A minibinder for an antibiotic biosynthesis monooxygenase from Pseudomonadota

The feature that stands out most at this site is an arginine in a loop of the target. Its neighbors are small or greasy: a leucine and two alanines before it, a proline after it. It offers a binder two things at once, a positive charge that can form hydrogen bonds and a long side chain that others can lie against. The target is an antibiotic biosynthesis monooxygenase from Pseudomonadota, and the binder is a minibinder of 94 residues. Every structure and every effect on binding described here was computed, not measured; they are plausible, but remain predictions.

Target sequence: MSAALKRPRRPRHPETDPEGGTMLGIIATLTIKPGTNAAFEETMGKLAAAVRAGEPGNKLYALHKTDDANVYVMLERYDDQAALDAHRASPHFKDLGRKLGDYLAARPQVQVMQEV

Starting binder sequence: SKNLSKKELSKIAKKALKEAAEDLTDALENEYSEEEVKEVIEEHASALAKKLGLSKKVKKKVKKLYMSMYEFIALSQTVDVEDYVDDLVKILKQ

In silico complex, binder last:
Amino acid sequence: MSAALKRPRRPRHPETDPEGGTMLGIIATLTIKPGTNAAFEETMGKLAAAVRAGEPGNKLYALHKTDDANVYVMLERYDDQAALDAHRASPHFKDLGRKLGDYLAARPQVQVMQEV
Amino acid sequence: SKNLSKKELSKIAKKALKEAAEDLTDALENEYSEEEVKEVIEEHASALAKKLGLSKKVKKKVKKLYMSMYEFIALSQTVDVEDYVDDLVKILKQ
């Protein structure tokens, strides 16, 4: 007659069990002005540290060099859409936008993907 | 601009930012070229400059802010124009 018969909730879980949503992946391609590499990497490193500290729903946030010295790729993973929305609304991410314009040579190219 | 209060400038700024953000989001979705985006920004900055009597120097700063907002929209696929109101008001007071 214990609390075992008192179910608190179950409908807040996903409909298709098992639990857990489909994770989201992001590829963000960032082309920067030549010669700004070190400052850009430092700024992005601070952003990545803030993401790790403040976003429990982020599971990957890593900047990568490519074969083109002025082109970088950010790889990101989020538990679900709510986690991605929280990232996009965060003060640390919004503050990057003000600084990122100093480095960019082209508009960012962003691909949002759903893990299978 | 005249001796508009901060409250009056904030209302004007918020409306201008909403209108620019809508067109810049549309520009991104329709894959506008860099030149086409600059034209959208010029149109919005010119309209605001005419409304408020802004100098060319102030209008240039407005265009830079709108470009920064566009780059954020491209990066995040969304924008909250409220985040830009104080920045725009500071520019408009110059």

The loop arginine is the target's Arg107, sitting between Ala106 and Pro108. Nearby, a helix of the target adds more positive charge (Arg88, Lys94, Arg98) along with Phe93 and Gly97. In the starting model, helix 3 of the binder covered much of this surface. Binder Tyr70 hydrogen-bonded to Arg107, Glu71 lay against Leu104, and Phe72 and Leu75 met Phe93. On helix 4 of the binder, Asp83 paired with Lys94 and Asp87 with Arg98. Each mutant below was built on the working design, meaning the best one so far, and compared with it.

The first mutant was Y84W, on helix 4 of the binder. Computed binding went up, and the mutation was carried forward. Tyr84 had made no lasting contact with the target, whereas Trp84 lay against the target's Arg98. The likely reason is size: a broad aromatic ring can cover more of a long arginine side chain. The binder also shifted a little on the target, bringing its Ala74 against Arg107.

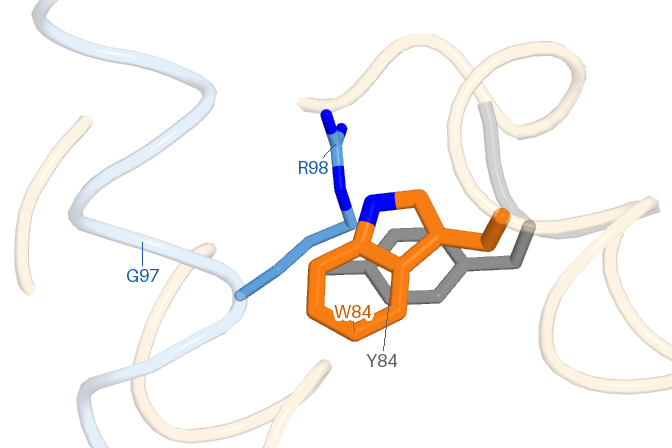
Close-up of Y84W, with the old side chain gray, the new one orange, and the target's Gly97 and Arg98 blue. Only one of the repeated predictions is pictured each time, with dashes for its possible hydrogen bonds; the discussion ignores those that don't recur across predictions.

Next came E71Y + W84E, one mutation on helix 3 and one on helix 4. Predicted binding stayed about level, so neither was kept. Tyr71 still touched the target's Leu104 and Pro108 and added Ala106 and Arg107. Glu84 kept contact with Arg98 and formed a salt bridge to it, but the binder's Asp83 no longer rested against Lys94. A gain at one position may have hidden a cost at the other; this mutant cannot separate them.

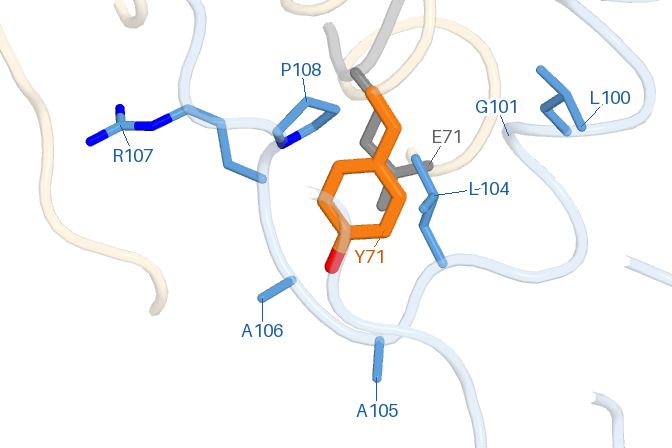
Close-up of E71Y beside the target's Leu104, Ala106, Arg107 and Pro108.

Q77I changed a loop residue just after helix 3. The modelled interface neither improved nor deteriorated, and Gln77 stayed. Gln77 had only grazed the target's Arg88, Val110 and Val112, while Ile77 settled against Arg88. Swapping a polar side chain for a greasy one probably mattered little because the contact was slight to begin with.

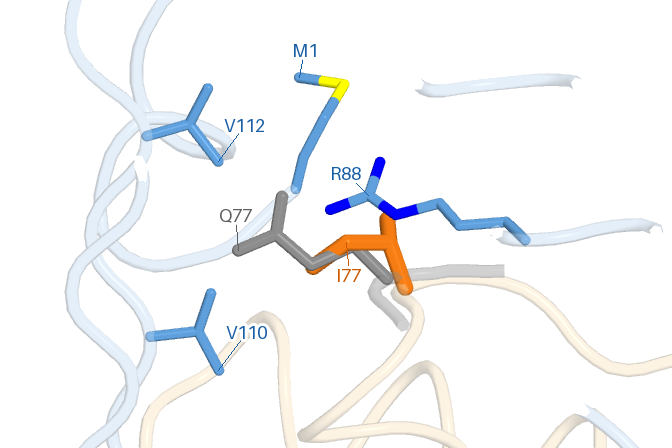
Close-up of Q77I near the target's Arg88, Val110 and Val112.

D87G removed a whole side chain from helix 4. Expected binding was essentially unchanged, and Asp87 was retained. Asp87 had formed a salt bridge with the target's Arg98; Gly87 made no lasting contact. The lost charge pair seems to have been worth little here, perhaps because Trp84 still covered the same arginine.

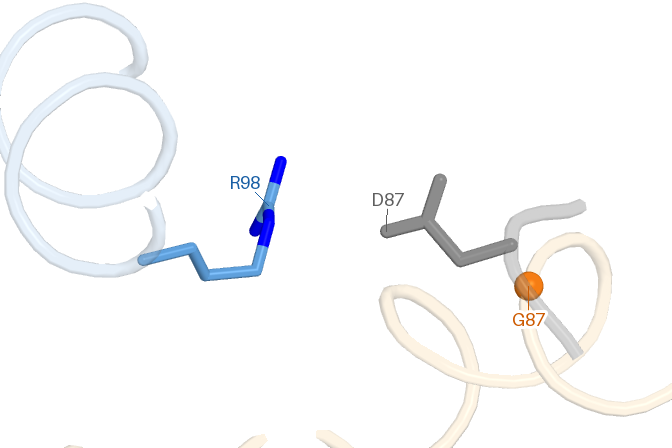
Close-up of D87G beside the target's Arg98.

Y70W exchanged one aromatic residue for another on helix 3, and it was expected to be a weaker binder than the working design, so Tyr70 remained. Tyr70 had both hydrogen-bonded to the target's Arg107 and lain against it. Trp70 kept only the second contact, and the binder's Ala74 lost its own touch on Arg107. Losing the tyrosine's hydroxyl, and the hydrogen bond with it, is the simplest explanation.

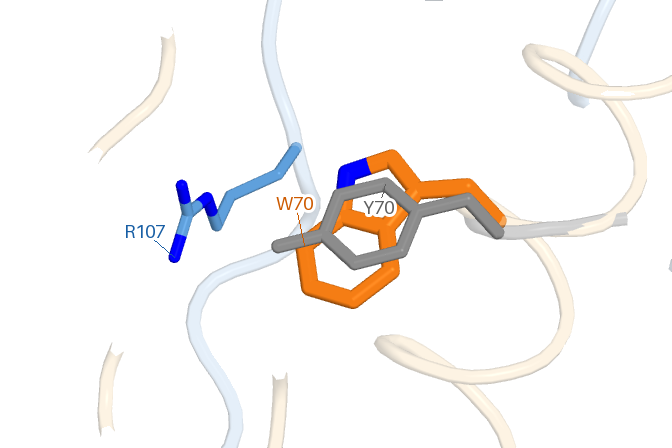
Close-up of Y70W beside the target's Arg107.

S76W + W84E paired a mutation near the end of helix 3 with one on helix 4. Computed binding fell sharply, and the pair was dropped. Ser76 had hydrogen-bonded to the target's Arg88 through its backbone and touched Phe93, while Trp84 had covered Arg98. With both changed, the model gave no trustworthy arrangement of the two proteins, so there are no new contacts to interpret. W84E had been tolerated alongside E71Y, which points suspicion at the bulky Trp76, though the two were not tested apart.

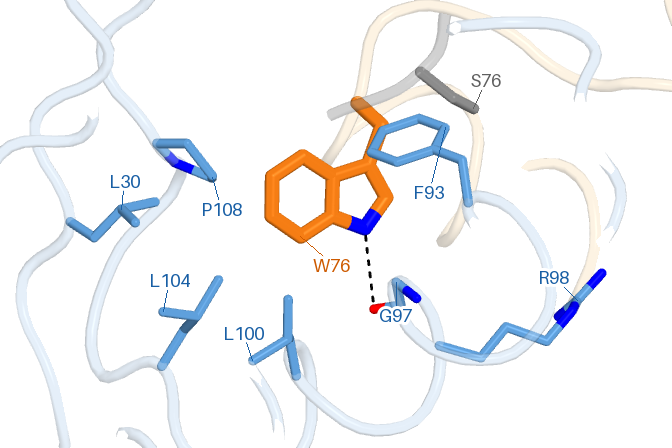
Close-up of S76W with the target's Phe93, Gly97, Arg98 and Leu104 among the residues nearby.

N30I put a greasy residue at a helix 1 position that did not touch the target. Predicted binding held steady, and Asn30 was kept. Ile30 made no lasting contact either. The binder shifted slightly, and its Asp80 formed a salt bridge with the target's Lys94 while Asp83 stopped resting against that lysine. One acid seems to have stood in for another.

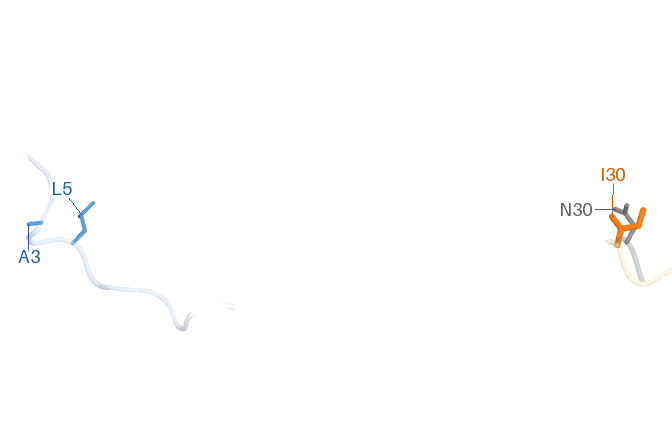
Close-up of N30I, with the target's Ala3 and Leu5 the nearest residues drawn.

N30I + S76E + D83W combined that same helix 1 mutation with changes on helices 3 and 4. The modelled interface deteriorated badly, and none of the three was adopted. Before, Ser76 had held Arg88 by its backbone and touched Phe93, and Asp83 had formed a salt bridge with the target's Lys94. Afterward, no reliable arrangement emerged. N30I alone had been harmless, so the damage probably came from S76E, D83W or both; replacing Asp83 certainly removed the acid that paired with Lys94.

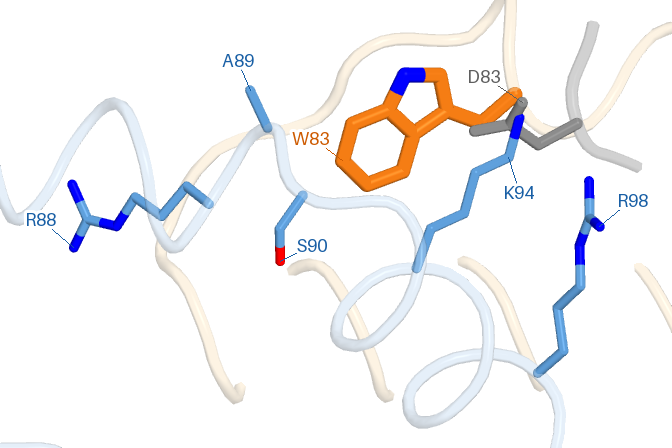
Close-up of D83W near the target's Arg88, Lys94 and Arg98.

L75Y + D87N altered helix 3 and helix 4 together. The mutant was expected to bind about as well as the working design, which therefore stood. Leu75 had touched the target's Phe93 and Pro108. Tyr75 reached further, adding Ala28, Leu30 and Leu100 and a hydrogen bond to the target's Tyr61. Asn87, having no charge, gave up the salt bridge with Arg98 and only grazed it. Why the many new contacts brought no predicted gain is not clear from the model.

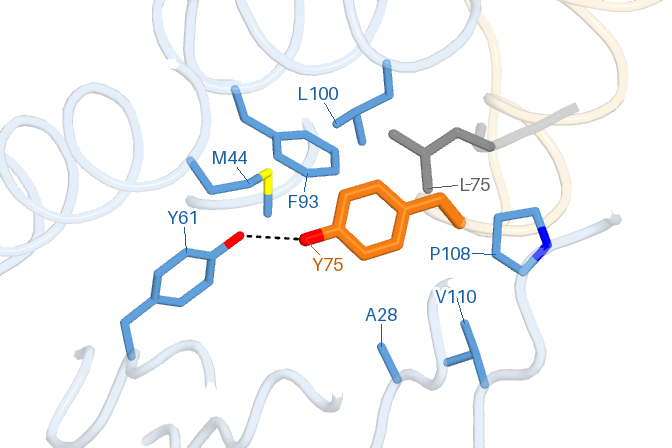
Close-up of L75Y among the target's Phe93, Leu100, Pro108 and Tyr61.

E71Y + F72Y placed two tyrosines side by side on helix 3, next to Tyr70. Computed binding went up, and both mutations joined the working design. Where Glu71 had touched the target's Leu104 and Pro108, Tyr71 also covered Ala106 and Arg107. Tyr72 kept the contacts of Phe72 with Phe93, Lys94 and Gly97 and added Arg98. Broader aromatic cover over a surface of small, greasy and arginine side chains probably helped, but the pair does not show how much each tyrosine contributed.

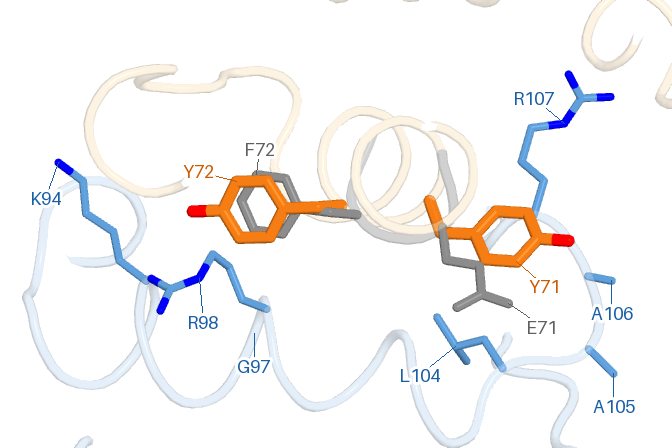
Close-up of E71Y and F72Y against the target's Lys94, Arg98, Ala106 and Arg107.

L28G + Y71R changed helix 1 and the newly placed Tyr71. This mutant was expected to be a far weaker binder, and both residues were restored. Position 28 only grazed the target's Arg107 before and after. Arg71 held on to Leu104, with a hydrogen bond to its backbone, but lost Ala106, Arg107 and Pro108. An arginine here gives up the aromatic ring and brings positive charge toward a positive neighbor, a likely cause, although a glycine in helix 1 could also have done harm.

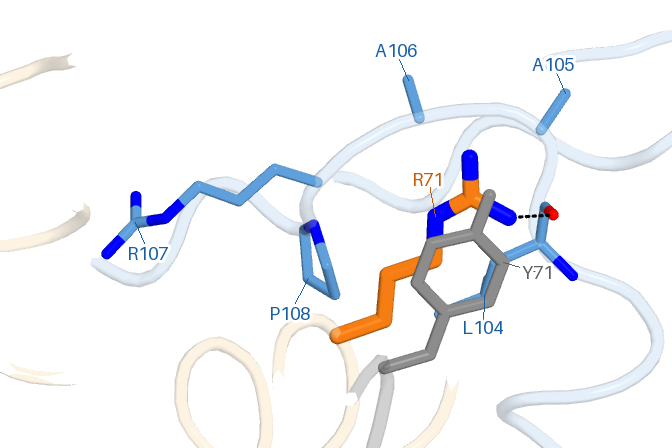
Close-up of Y71R beside the target's Leu104, Ala106, Arg107 and Pro108.

Y70K + Q77A + D87E touched helix 3, the loop after it and helix 4. Predicted binding dropped, and all three were set aside. Tyr70 had hydrogen-bonded to the target's Arg107; Lys70 instead set one positive charge near another. Ala77 lost the contact with Arg88, and Glu87, like Asp87 before it, merely grazed Arg98. The binder shifted, and its Glu34 and Lys64 gained salt bridges with Arg107 and Asp102. Repulsion at position 70 is the likeliest cost, though it was not isolated.

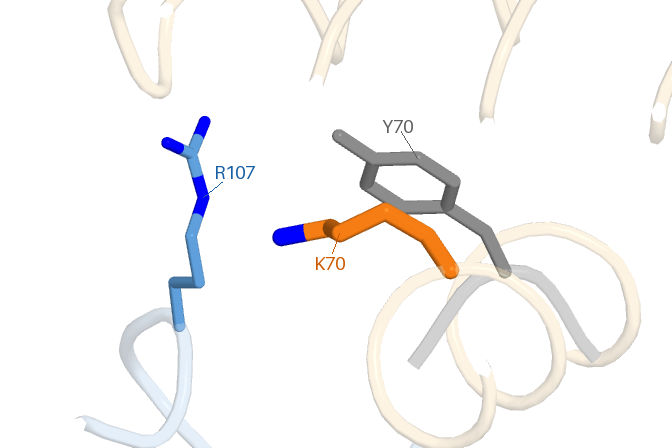
Close-up of Y70K beside the target's Arg107.

E82D shortened an acidic side chain on helix 4. It left computed binding where it was, and Glu82 stayed. Neither residue made a lasting contact with the target, and the charge was the same, so little difference would be expected.

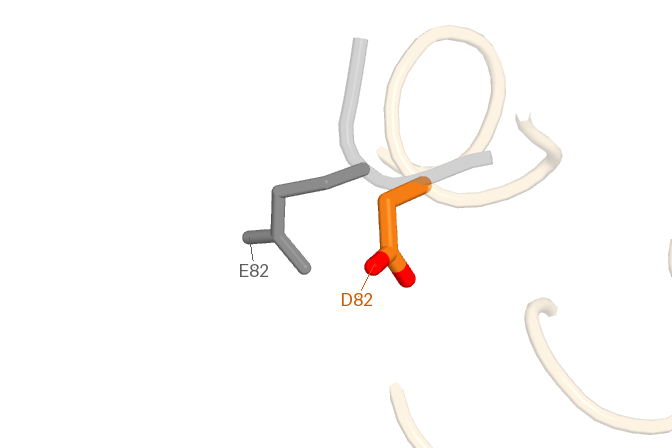
Close-up of E82D, where no target residue lies close enough to be drawn.

K6L replaced a charged residue with a greasy one on helix 1. The modelled interface was no better and no worse, and Lys6 was kept. Neither side chain met the target, which fits the lack of effect.

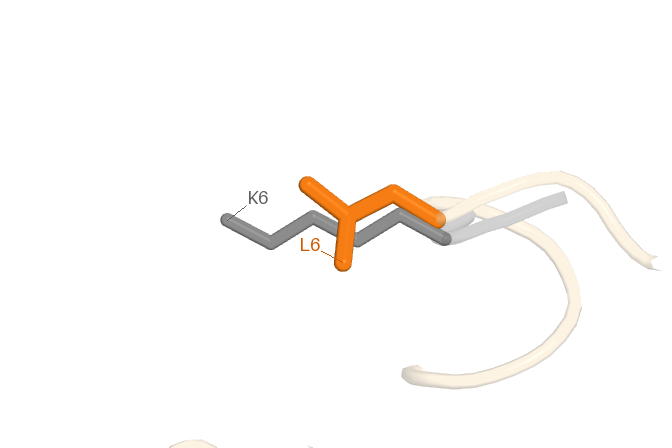
Close-up of K6L, with no target residue near enough to be drawn.

L28A + A74V + T78S made three small changes, on helix 1, on helix 3 and in the loop after helix 3. The mutant was expected to be a stronger binder, and all three entered the working design. Ala28 hydrogen-bonded through its backbone to the target's Arg107, which Leu28 had only grazed. Val74 kept Ala74's contact with Arg107 and added Pro108, while Ser78 made no lasting contact. The binder also shifted: its Glu34 hydrogen-bonded to the backbone of Arg107, but Leu75 lost Phe93. The slightly larger, greasy Val74 may have helped against Pro108, though the credit cannot be divided.

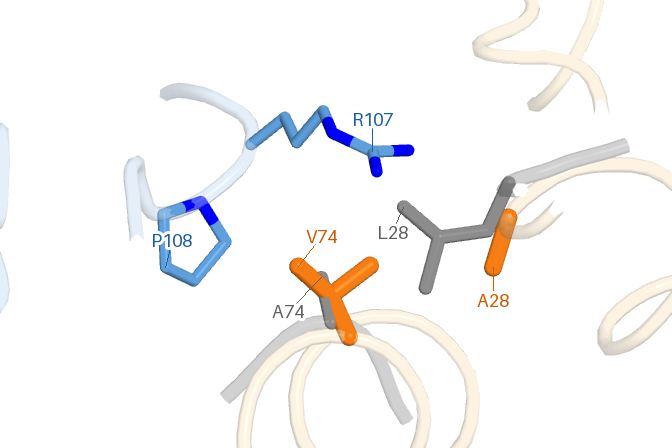
Close-up of L28A and A74V beside the target's Arg107 and Pro108.

S76D + W84Y put an acid on helix 3 and returned position 84 to its original tyrosine. Computed binding collapsed, so Ser76 and Trp84 were kept. Ser76 had rested against the target's Arg88; Asp76 touched Phe93 instead. Tyr84 still met Arg98 but lost Gly97. A charged group against a greasy ring is a poor match, yet that hardly accounts for so large a fall, especially as the binder's Ser68 gained hydrogen bonds to Asp102.

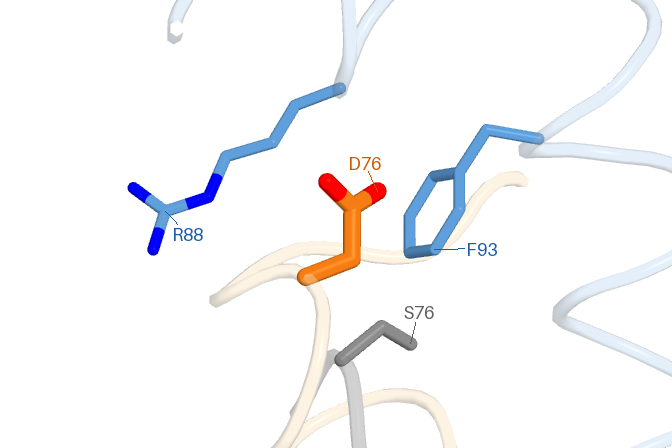
Close-up of S76D near the target's Arg88 and Phe93.

K64Y + Q77Y introduced two tyrosines, one on helix 3 and one in the loop after it. The modelled interface deteriorated, and neither was retained. Lys64 had formed a salt bridge with the target's Asp102 and rested against Gly101; Tyr64 only skimmed them. Tyr77 left Arg88 for the target's Arg10. Loss of the positive charge facing Asp102 is a reasonable explanation, but Tyr77 may have contributed.

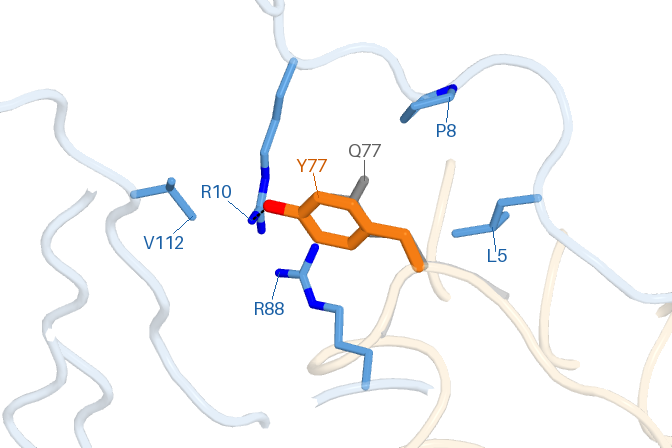
Close-up of Q77Y near the target's Arg10 and Arg88, with the old binder laid onto the new pose.

S76A trimmed a single hydroxyl from helix 3. Expected binding did not change appreciably, and Ser76 stayed. Ser76 had rested against the target's Arg88, while Ala76 made only light contact with Arg88 and Phe93. The hydroxyl seems dispensable, and both side chains are small.

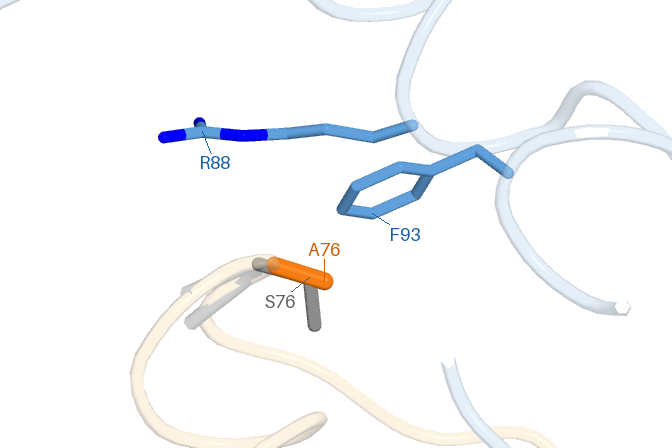
Close-up of S76A near the target's Arg88 and Phe93.

V74M lengthened a greasy side chain on helix 3, and predicted binding went down, leaving Val74 in place. Met74 touched the same target residues as Val74, Arg107 and Pro108. Around it, the binder's Ala28 lost its backbone hydrogen bond to Arg107 and Glu34 lost Ala106, although Glu34 gained a salt bridge with Arg107. The longer side chain may fit less well, but the mixed contacts do not settle the matter.

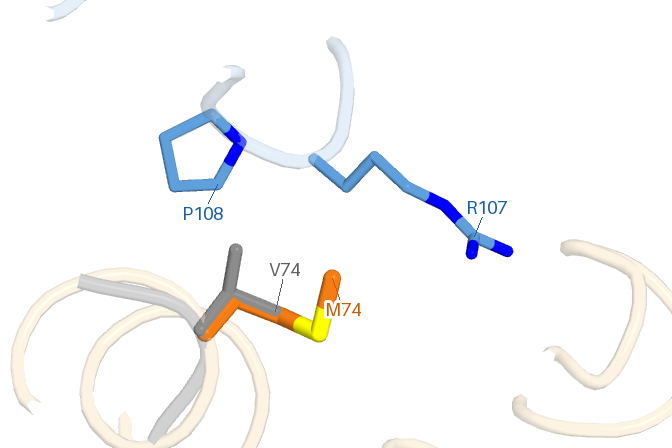
Close-up of V74M beside the target's Arg107 and Pro108.

That was the last mutant, so the best design overall was the one reached with L28A + A74V + T78S. It differs from the start by those three mutations plus Y84W, E71Y and F72Y, and its computed binding is far better than the starting design's.

Final binder sequence: SKNLSKKELSKIAKKALKEAAEDLTDAAENEYSEEEVKEVIEEHASALAKKLGLSKKVKKKVKKLYMSMYYYIVLSQSVDVEDWVDDLVKILKQ

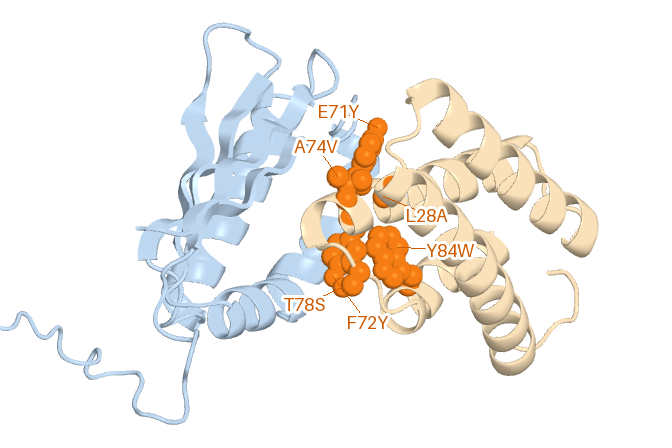
The whole final complex, target pale blue and binder pale orange, with the side chains that differ from the start shown as orange spheres.

What does this target want from a binder? Around Arg107, the predictions favor tyrosine at binder position 70, where tryptophan alone was worse and lysine was worse in company. They also favor tyrosine at 71, spread over Leu104, Ala106, Arg107 and Pro108; it rose only together with F72Y, so the share of each is unknown. Valine suits position 74 better than the longer methionine. Alanine at 28 arrived in a winning trio and remains unproven alone.

Along the target's helix, tryptophan at 84 is favored over tyrosine for covering Arg98. Position 76 should stay small: serine and alanine were equivalent, while every mutant with tryptophan, glutamate or aspartate there fell sharply, always with other changes present. Charge is best matched to its opposite, with Lys64 facing Asp102 and Asp83 facing Lys94, though neither was tested singly. Not every charge pair matters, since Asp87 could become glycine without predicted loss.

The main things to avoid are positive side chains beside Arg107 and bulk or acid at 76. Changes at positions 6, 30 and 82, which do not touch the target, made no predicted difference, so effort is better spent on helix 3 and on position 84.